Designing a nanobody against a bacterial HPt domain

The starting design is a 118-residue nanobody (VHH): QVQLVETGGGLVQPGGSLKLSCAASGSISDFAIMGWYRQAPGKQRELVATMVFGVPIISEDSVKGRFTISRDNAKNTVYLQMNSLKPEDTAVYYCNAQSFAGGYYDYWGQGTQVTVSS

Its target is an HPt domain-containing protein from Pseudomonadota: MSEPQNPGSPGATPPSAPAGLDAVALGRLRELDPDGRHGVLQRVLTAFETSLSRMLVQLAAEREGGNAAVVAGVAHTLKSSSASVGALELARACAEVEHRLRTGEPGSLGGDIERLTLAGESALATVRAMLRP

The two are predicted to dock like this:
Amino acid sequence: MSEPQNPGSPGATPPSAPAGLDAVALGRLRELDPDGRHGVLQRVLTAFETSLSRMLVQLAAEREGGNAAVVAGVAHTLKSSSASVGALELARACAEVEHRLRTGEPGSLGGDIERLTLAGESALATVRAMLRP
Amino acid sequence: QVQLVETGGGLVQPGGSLKLSCAASGSISDFAIMGWYRQAPGKQRELVATMVFGVPIISEDSVKGRFTISRDNAKNTVYLQMNSLKPEDTAVYYCNAQSFAGGYYDYWGQGTQVTVSS
Repeated sequence: MSEPQNPGSPGATPPSAPAGLDAVALGRLRELDPDGRHGVLQRVLTAFETSLSRMLVQLAAEREGGNAAVVAGVAHTLKSSSASVGALELARACAEVEHRLRTGEPGSLGGDIERLTLAGESALATVRAMLRP
Repeated sequence: QVQLVETGGGLVQPGGSLKLSCAASGSISDFAIMGWYRQAPGKQRELVATMVFGVPIISEDSVKGRFTISRDNAKNTVYLQMNSLKPEDTAVYYCNAQSFAGGYYDYWGQGTQVTVSS
């Protein structure tokens, strides 16, 4: 019995392009503006792009000798906003980093920052592609 | 259990103002979306205004410029400031809150009556 081989290169793994924002979350946002005449989806995604860009700058500033409270604050703020727009990998990363920092579980702040940055840059690329097709 | 408590409804004359408040209490306090819908007699419930993680959305052109939504995250409370009220604003106003903490949850208040009449 054999399992199908995963697609992708085993020797080098480029960052995965995001598959897109979660369709169920986007559907909820579209229901706020069913005919699109108020531009709700574009307005929400634009606000998210702006907030995410700012928080990625904040995370970069914490890479050397960083402040855990700042990183936890970023994770807290992005958790809800990323979930609401369907950036589910970023939301999960935020929830796990916030939990780790709040409870003191083993890990490193540098690892937290790198994880949030990677997930955040992936979400940012996805949102930008949606805003400028 | 989450409870949404609406306040601030009532009877007001045309041109008057009301401020609605909706406070969320209970075991979930992290709501990404909080806002207001209304339902007039014989009509479907319609979005009035909502706050999506800090982005204010005013959904109907007829209320744009007259209604303002705001949110106090520390109190887990959303407000609807309603100015220059008209008889067509008469409806039951419902608070809605959505949480993504631990899954998707959609909560509704019991509603507060707003009546705009001479």

All structures and binding outcomes here are computed rather than measured. Numbering is sequential along each chain, not an antibody scheme, and mutations are always in the binder.

The nanobody sits against the target's helices. In CDR2, F53 lies among target V44, A47, F48, S81 and V85, while T50 and I57 meet target L32 and V40. D30 in CDR1 forms a salt bridge with target K79. In CDR3, F100 rests on target A83 and S84, and Y104 on target R28.

Q: What does A32Q do in CDR1?

A: It ranks worse than the start. Alanine only grazes target S80 and S84, whereas glutamine presses against S80 and the pose shifts, suggesting that the longer side chain is hard to accommodate.

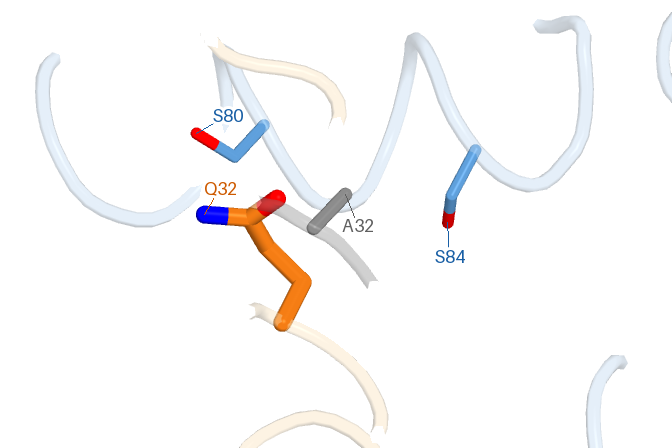
A32Q beside target S80 and S84, with the old side chain gray, the new one orange and target residues blue. Throughout, dashed lines are the polar contacts of just the one model drawn; the description keeps to bonds found in a majority of the models.

Q: How does S29D+F53H+F100Y, one mutation in each CDR, compare?

A: Predicted affinity is higher, and this candidate becomes the running best. H53 trades broad hydrophobic contact for hydrogen bonds to target S84 and the S81 backbone. Y100 meets target A83 and L88, while D29 has no stable partner. Binder Q98 and Y104 gain hydrogen bonds to target R28 and D22, respectively. No single mutation can take the credit.

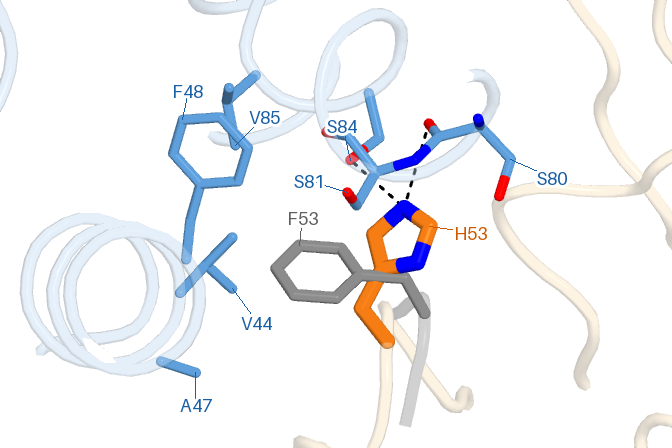
F53H among target V44, A47, F48, S81, S84 and V85.

Q: What follows from adding I57T+Q98R+Y104S?

A: Computed binding goes down. In CDR2, T57 adds a hydrogen bond to target R43. In CDR3, R98 pairs with target E31 but brings its positive charge close to target R28, and S104 gives up the tyrosine's contacts with target D22, V24, A25 and A83. Repulsion and the missing ring may outweigh the gains.

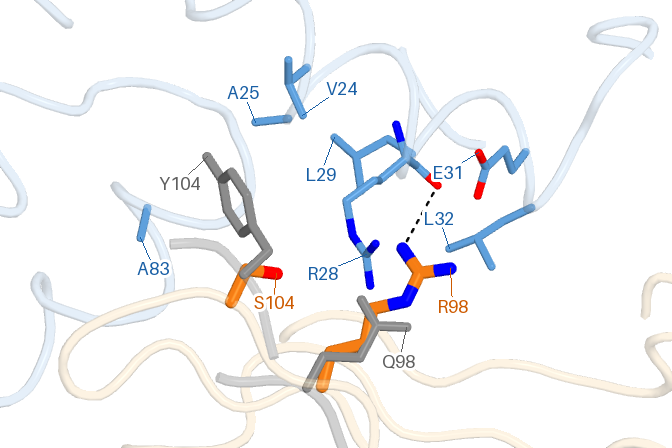
Y104S and Q98R near target V24, A25, R28, E31 and A83.

Q: Does F31I in CDR1 make a difference?

A: It is computed to be unfavorable. Phenylalanine has no lasting contact with the target and isoleucine only brushes target S80, so the contacts do not explain the result.

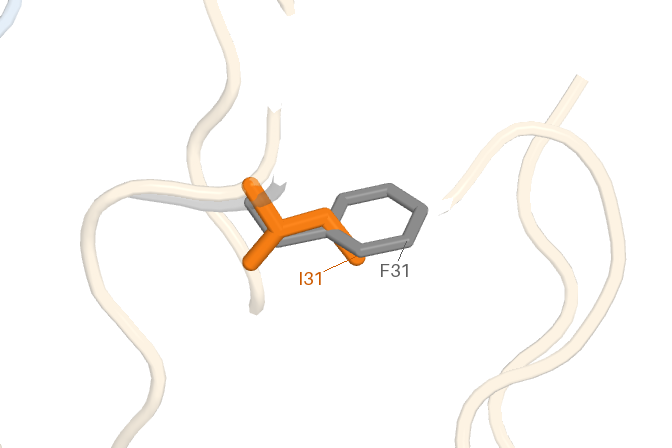
F31I, with no target residue near enough to draw.

Q: What happens with H53Y+V55W+S59Y in CDR2?

A: The candidate ranks far worse, and the complex cannot be modelled reliably. In the running best, H53 hydrogen-bonds to target S81 and S84, V55 lies against target R43 and V44, and S59 skims target H38. Three larger aromatic side chains may crowd this face, though there are no dependable new contacts to confirm it.

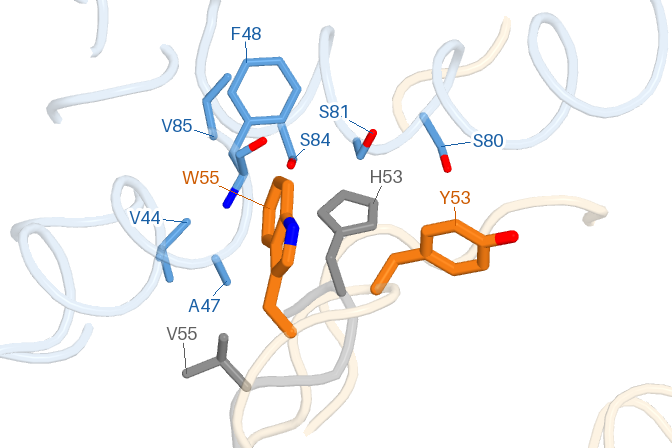
H53Y and V55W with target V44, A47, F48, S81 and S84.

Q: And V55W+P56L+I57M+Y104F?

A: Predicted affinity is lower. W55 reaches target A47, but L56 contacts target R43 and V44 without proline's backbone hydrogen bond to R43. M57 leaves target V40 to neighboring binder I58. F104 retains the ring's packing but loses the hydrogen bonds to target D22 and A83. These polar losses may contribute.

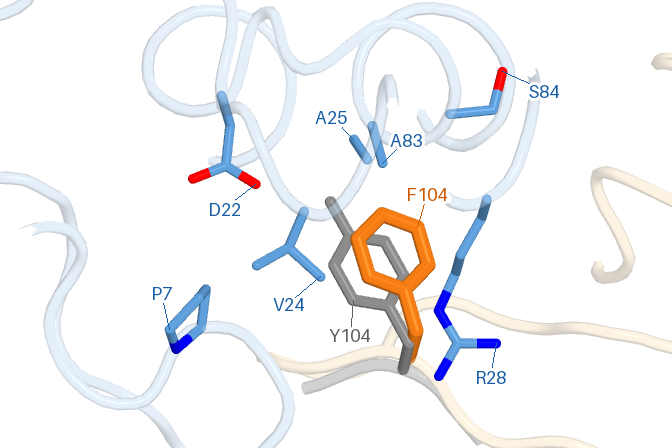
Y104F near target D22, V24, A25, R28 and A83.

Q: How does D30L+A32S+D106R fare?

A: It ranks worse. D106 in CDR3 forms a salt bridge with target R28, which a positively charged arginine cannot replace. In CDR1, L30 and S32 lose touch with the area around target S80. The pose shifts too, and binder P56 loses its backbone hydrogen bond to target R43.

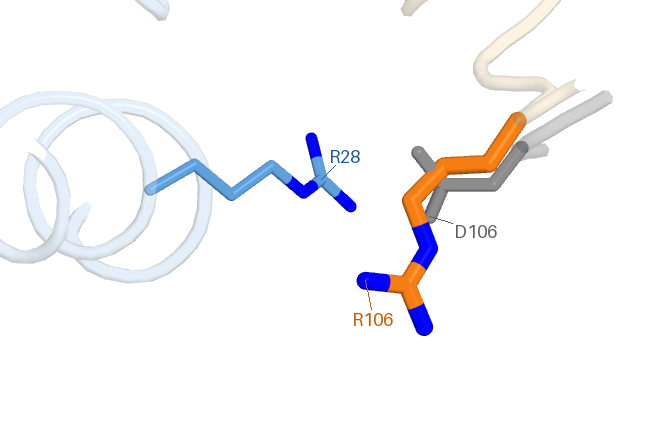
D106R beside target R28.

Q: What does H53L do on its own?

A: Computed binding goes up, and L53 joins the running best. Leucine gives up histidine's hydrogen bonds to target S81 and S84, stays against S81 and adds contact with target V44 and F48. Covering these nonpolar side chains appears to be worth more than the hydrogen bonds.

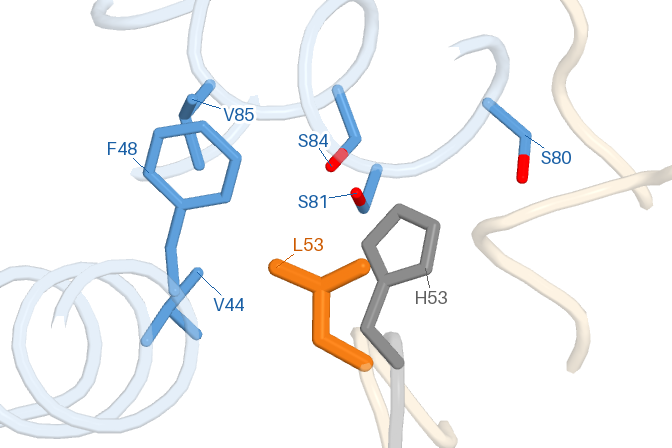
H53L among target V44, F48, S81 and S84.

Q: What is the effect of T50F in CDR2?

A: The mutation is computed to be unfavorable. Both side chains touch target L32, but with phenylalanine the pose shifts: binder V55 leaves target V44, and binder Q98 loses its hydrogen bond to target R28. Despite new contacts elsewhere, the ring seems too bulky for the original fit.

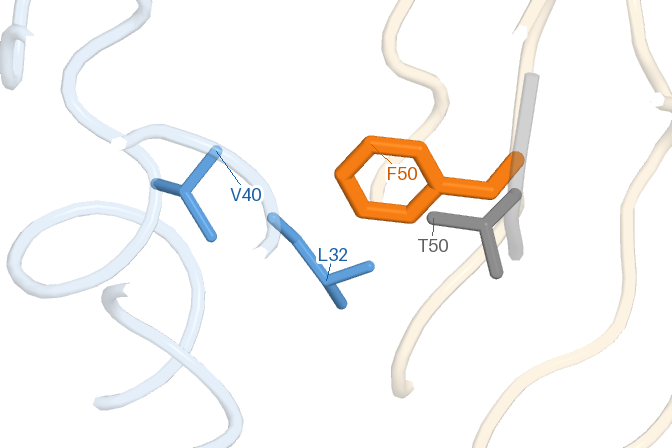
T50F near target L32 and V40.

Q: Where does L53Q+Q98E+Y104W stand?

A: It ranks worse than the running best. E98 gains a salt bridge with target R28, and W104 still covers target V24, A25 and R28. Q53, however, exchanges target V44 and F48 for a hydrogen bond to target S84. That resembles the histidine arrangement and may be the cost, although the mutations are not separated.

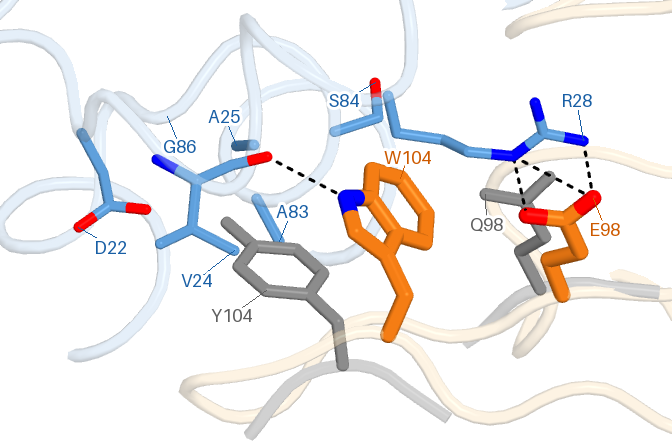
Y104W and Q98E with target V24, A25, R28 and S84.

Q: What about I33F+L53F+S59T+Y104A?

A: Predicted affinity drops. F33 in CDR1 reaches target R28, L29 and L32, T59 engages target H38, and F53 touches target A47 in place of V44. A104 loses all of the tyrosine's contacts, and binder D106 loses its salt bridge to target R28. These CDR3 losses plausibly outweigh the added packing.

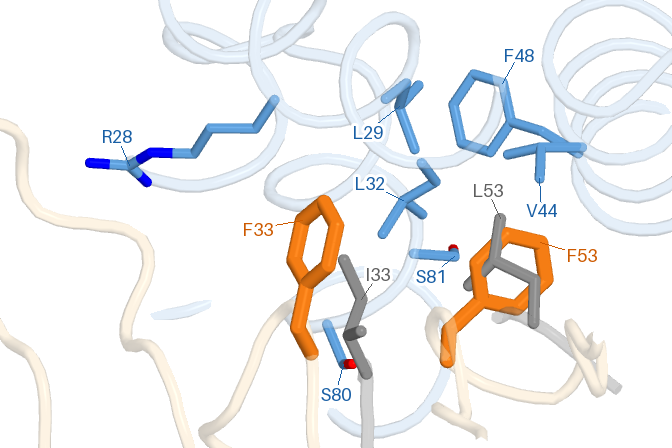
L53F and I33F near target R28, L29, L32, V44, F48 and S81.

Q: How does A32N+I57V+S99N+A101V compare?

A: It ranks better, and all four mutations are carried forward. N32 extends from target S80 to S81, and V101 in CDR3 reaches target K79 and S80, where alanine makes no stable contact. V57 keeps target V40, while N99 has no regular partner. Binder D29 gains a salt bridge with target K79, although binder L53 leaves target F48. Fuller coverage of target K79 to S81 may explain the gain.

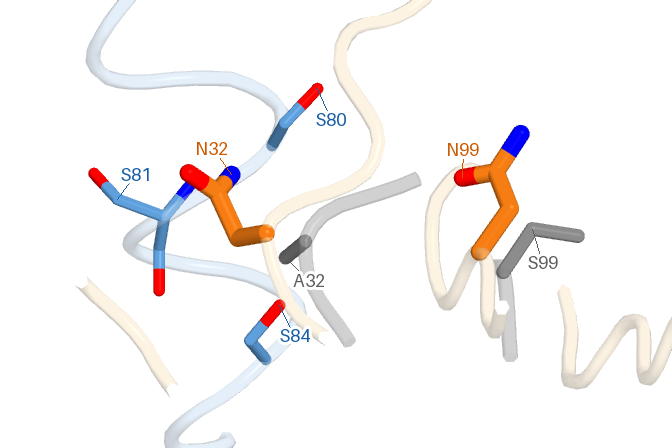
A32N and S99N with target S80, S81 and S84.

Q: What comes of D29N+I33L+L53K+V101M?

A: Computed binding falls sharply, and no trustworthy placement emerges. D29N removes the charge that pairs with target K79, and L53K puts a charge where leucine meets the nonpolar target V44. Either could be damaging, as could lengthening V101 beside target K79 and S80 or reshaping I33, which has only faint contacts.

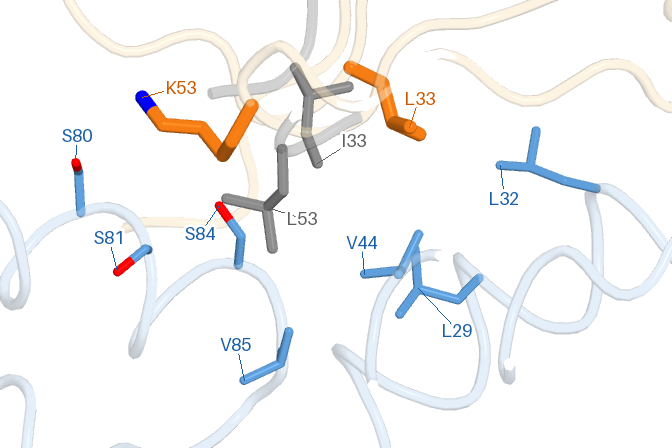
L53K and I33L with target L29, L32, V44, S81 and S84.

Q: What does V57W change in CDR2?

A: Predicted affinity is about the same, so valine stays. Tryptophan reaches beyond target V40 to L32 and H38, but the pose shifts, and binder T50 and E60 lose their packing against those same two residues. Gains and losses seem to cancel.

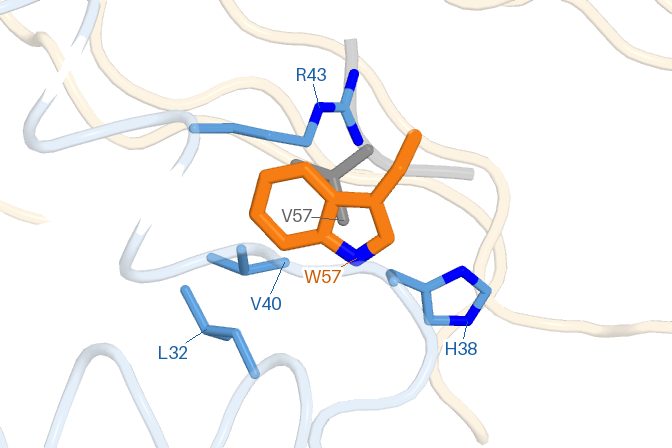
V57W among target L32, H38, V40 and R43.

Q: How does D30S+N32A+L53I fare?

A: The combination is computed to be unfavorable. S30 lacks aspartate's hydrogen bond to target H76, A32 no longer reaches target S81, and I53 moves from target V44 to A47 and F48. In the shifted pose, binder V101 also leaves target K79 and S80, suggesting a looser fit along that helix.

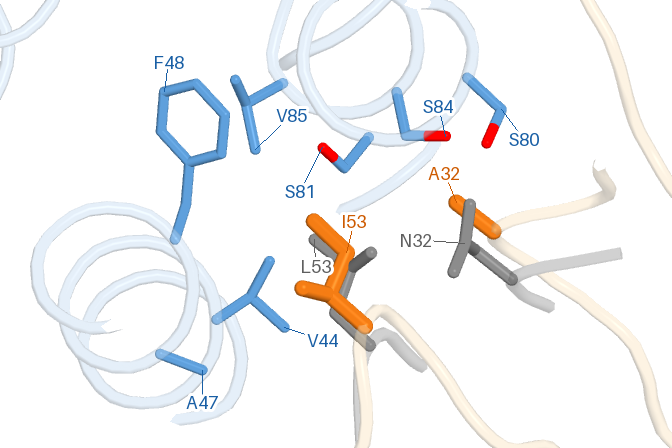
L53I and N32A near target V44, A47, F48, S80 and S81.

The overall best design carries S29D+A32N+F53L+I57V+S99N+F100Y+A101V. It ranks far better than the start, and its interface is predicted with confidence.

Its sequence is: QVQLVETGGGLVQPGGSLKLSCAASGSIDDFNIMGWYRQAPGKQRELVATMVLGVPVISEDSVKGRFTISRDNAKNTVYLQMNSLKPEDTAVYYCNAQNYVGGYYDYWGQGTQVTVSS

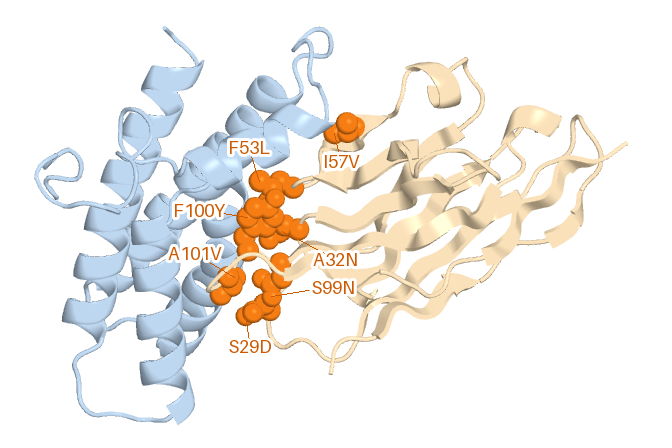
The final complex, with the target pale blue, the binder pale orange and side chains that differ from the start as orange spheres.

The predictions favor a compact, mostly nonpolar CDR2, with T50, V52, L53, V55 and V57 covering target L32, V40, R43 and V44, and the P56 backbone bonding to target R43. Leucine over histidine at 53 is the only gain isolated by a single mutation, while position 57 tolerates more bulk. Along target H76 to S81, they favor acidic D29 and D30, polar N32 and small, hydrophobic V101, though this evidence comes from combined mutations. Near target R28, they favor keeping the aromatic Y100 and Y104 and the acidic D106.

They argue against glutamine at 32, isoleucine at 31 and phenylalanine at 50. With less certainty, they also discourage lysine or glutamine at 53, several bulky additions to CDR2 at once, a small side chain at 104, and positive charge facing target R28.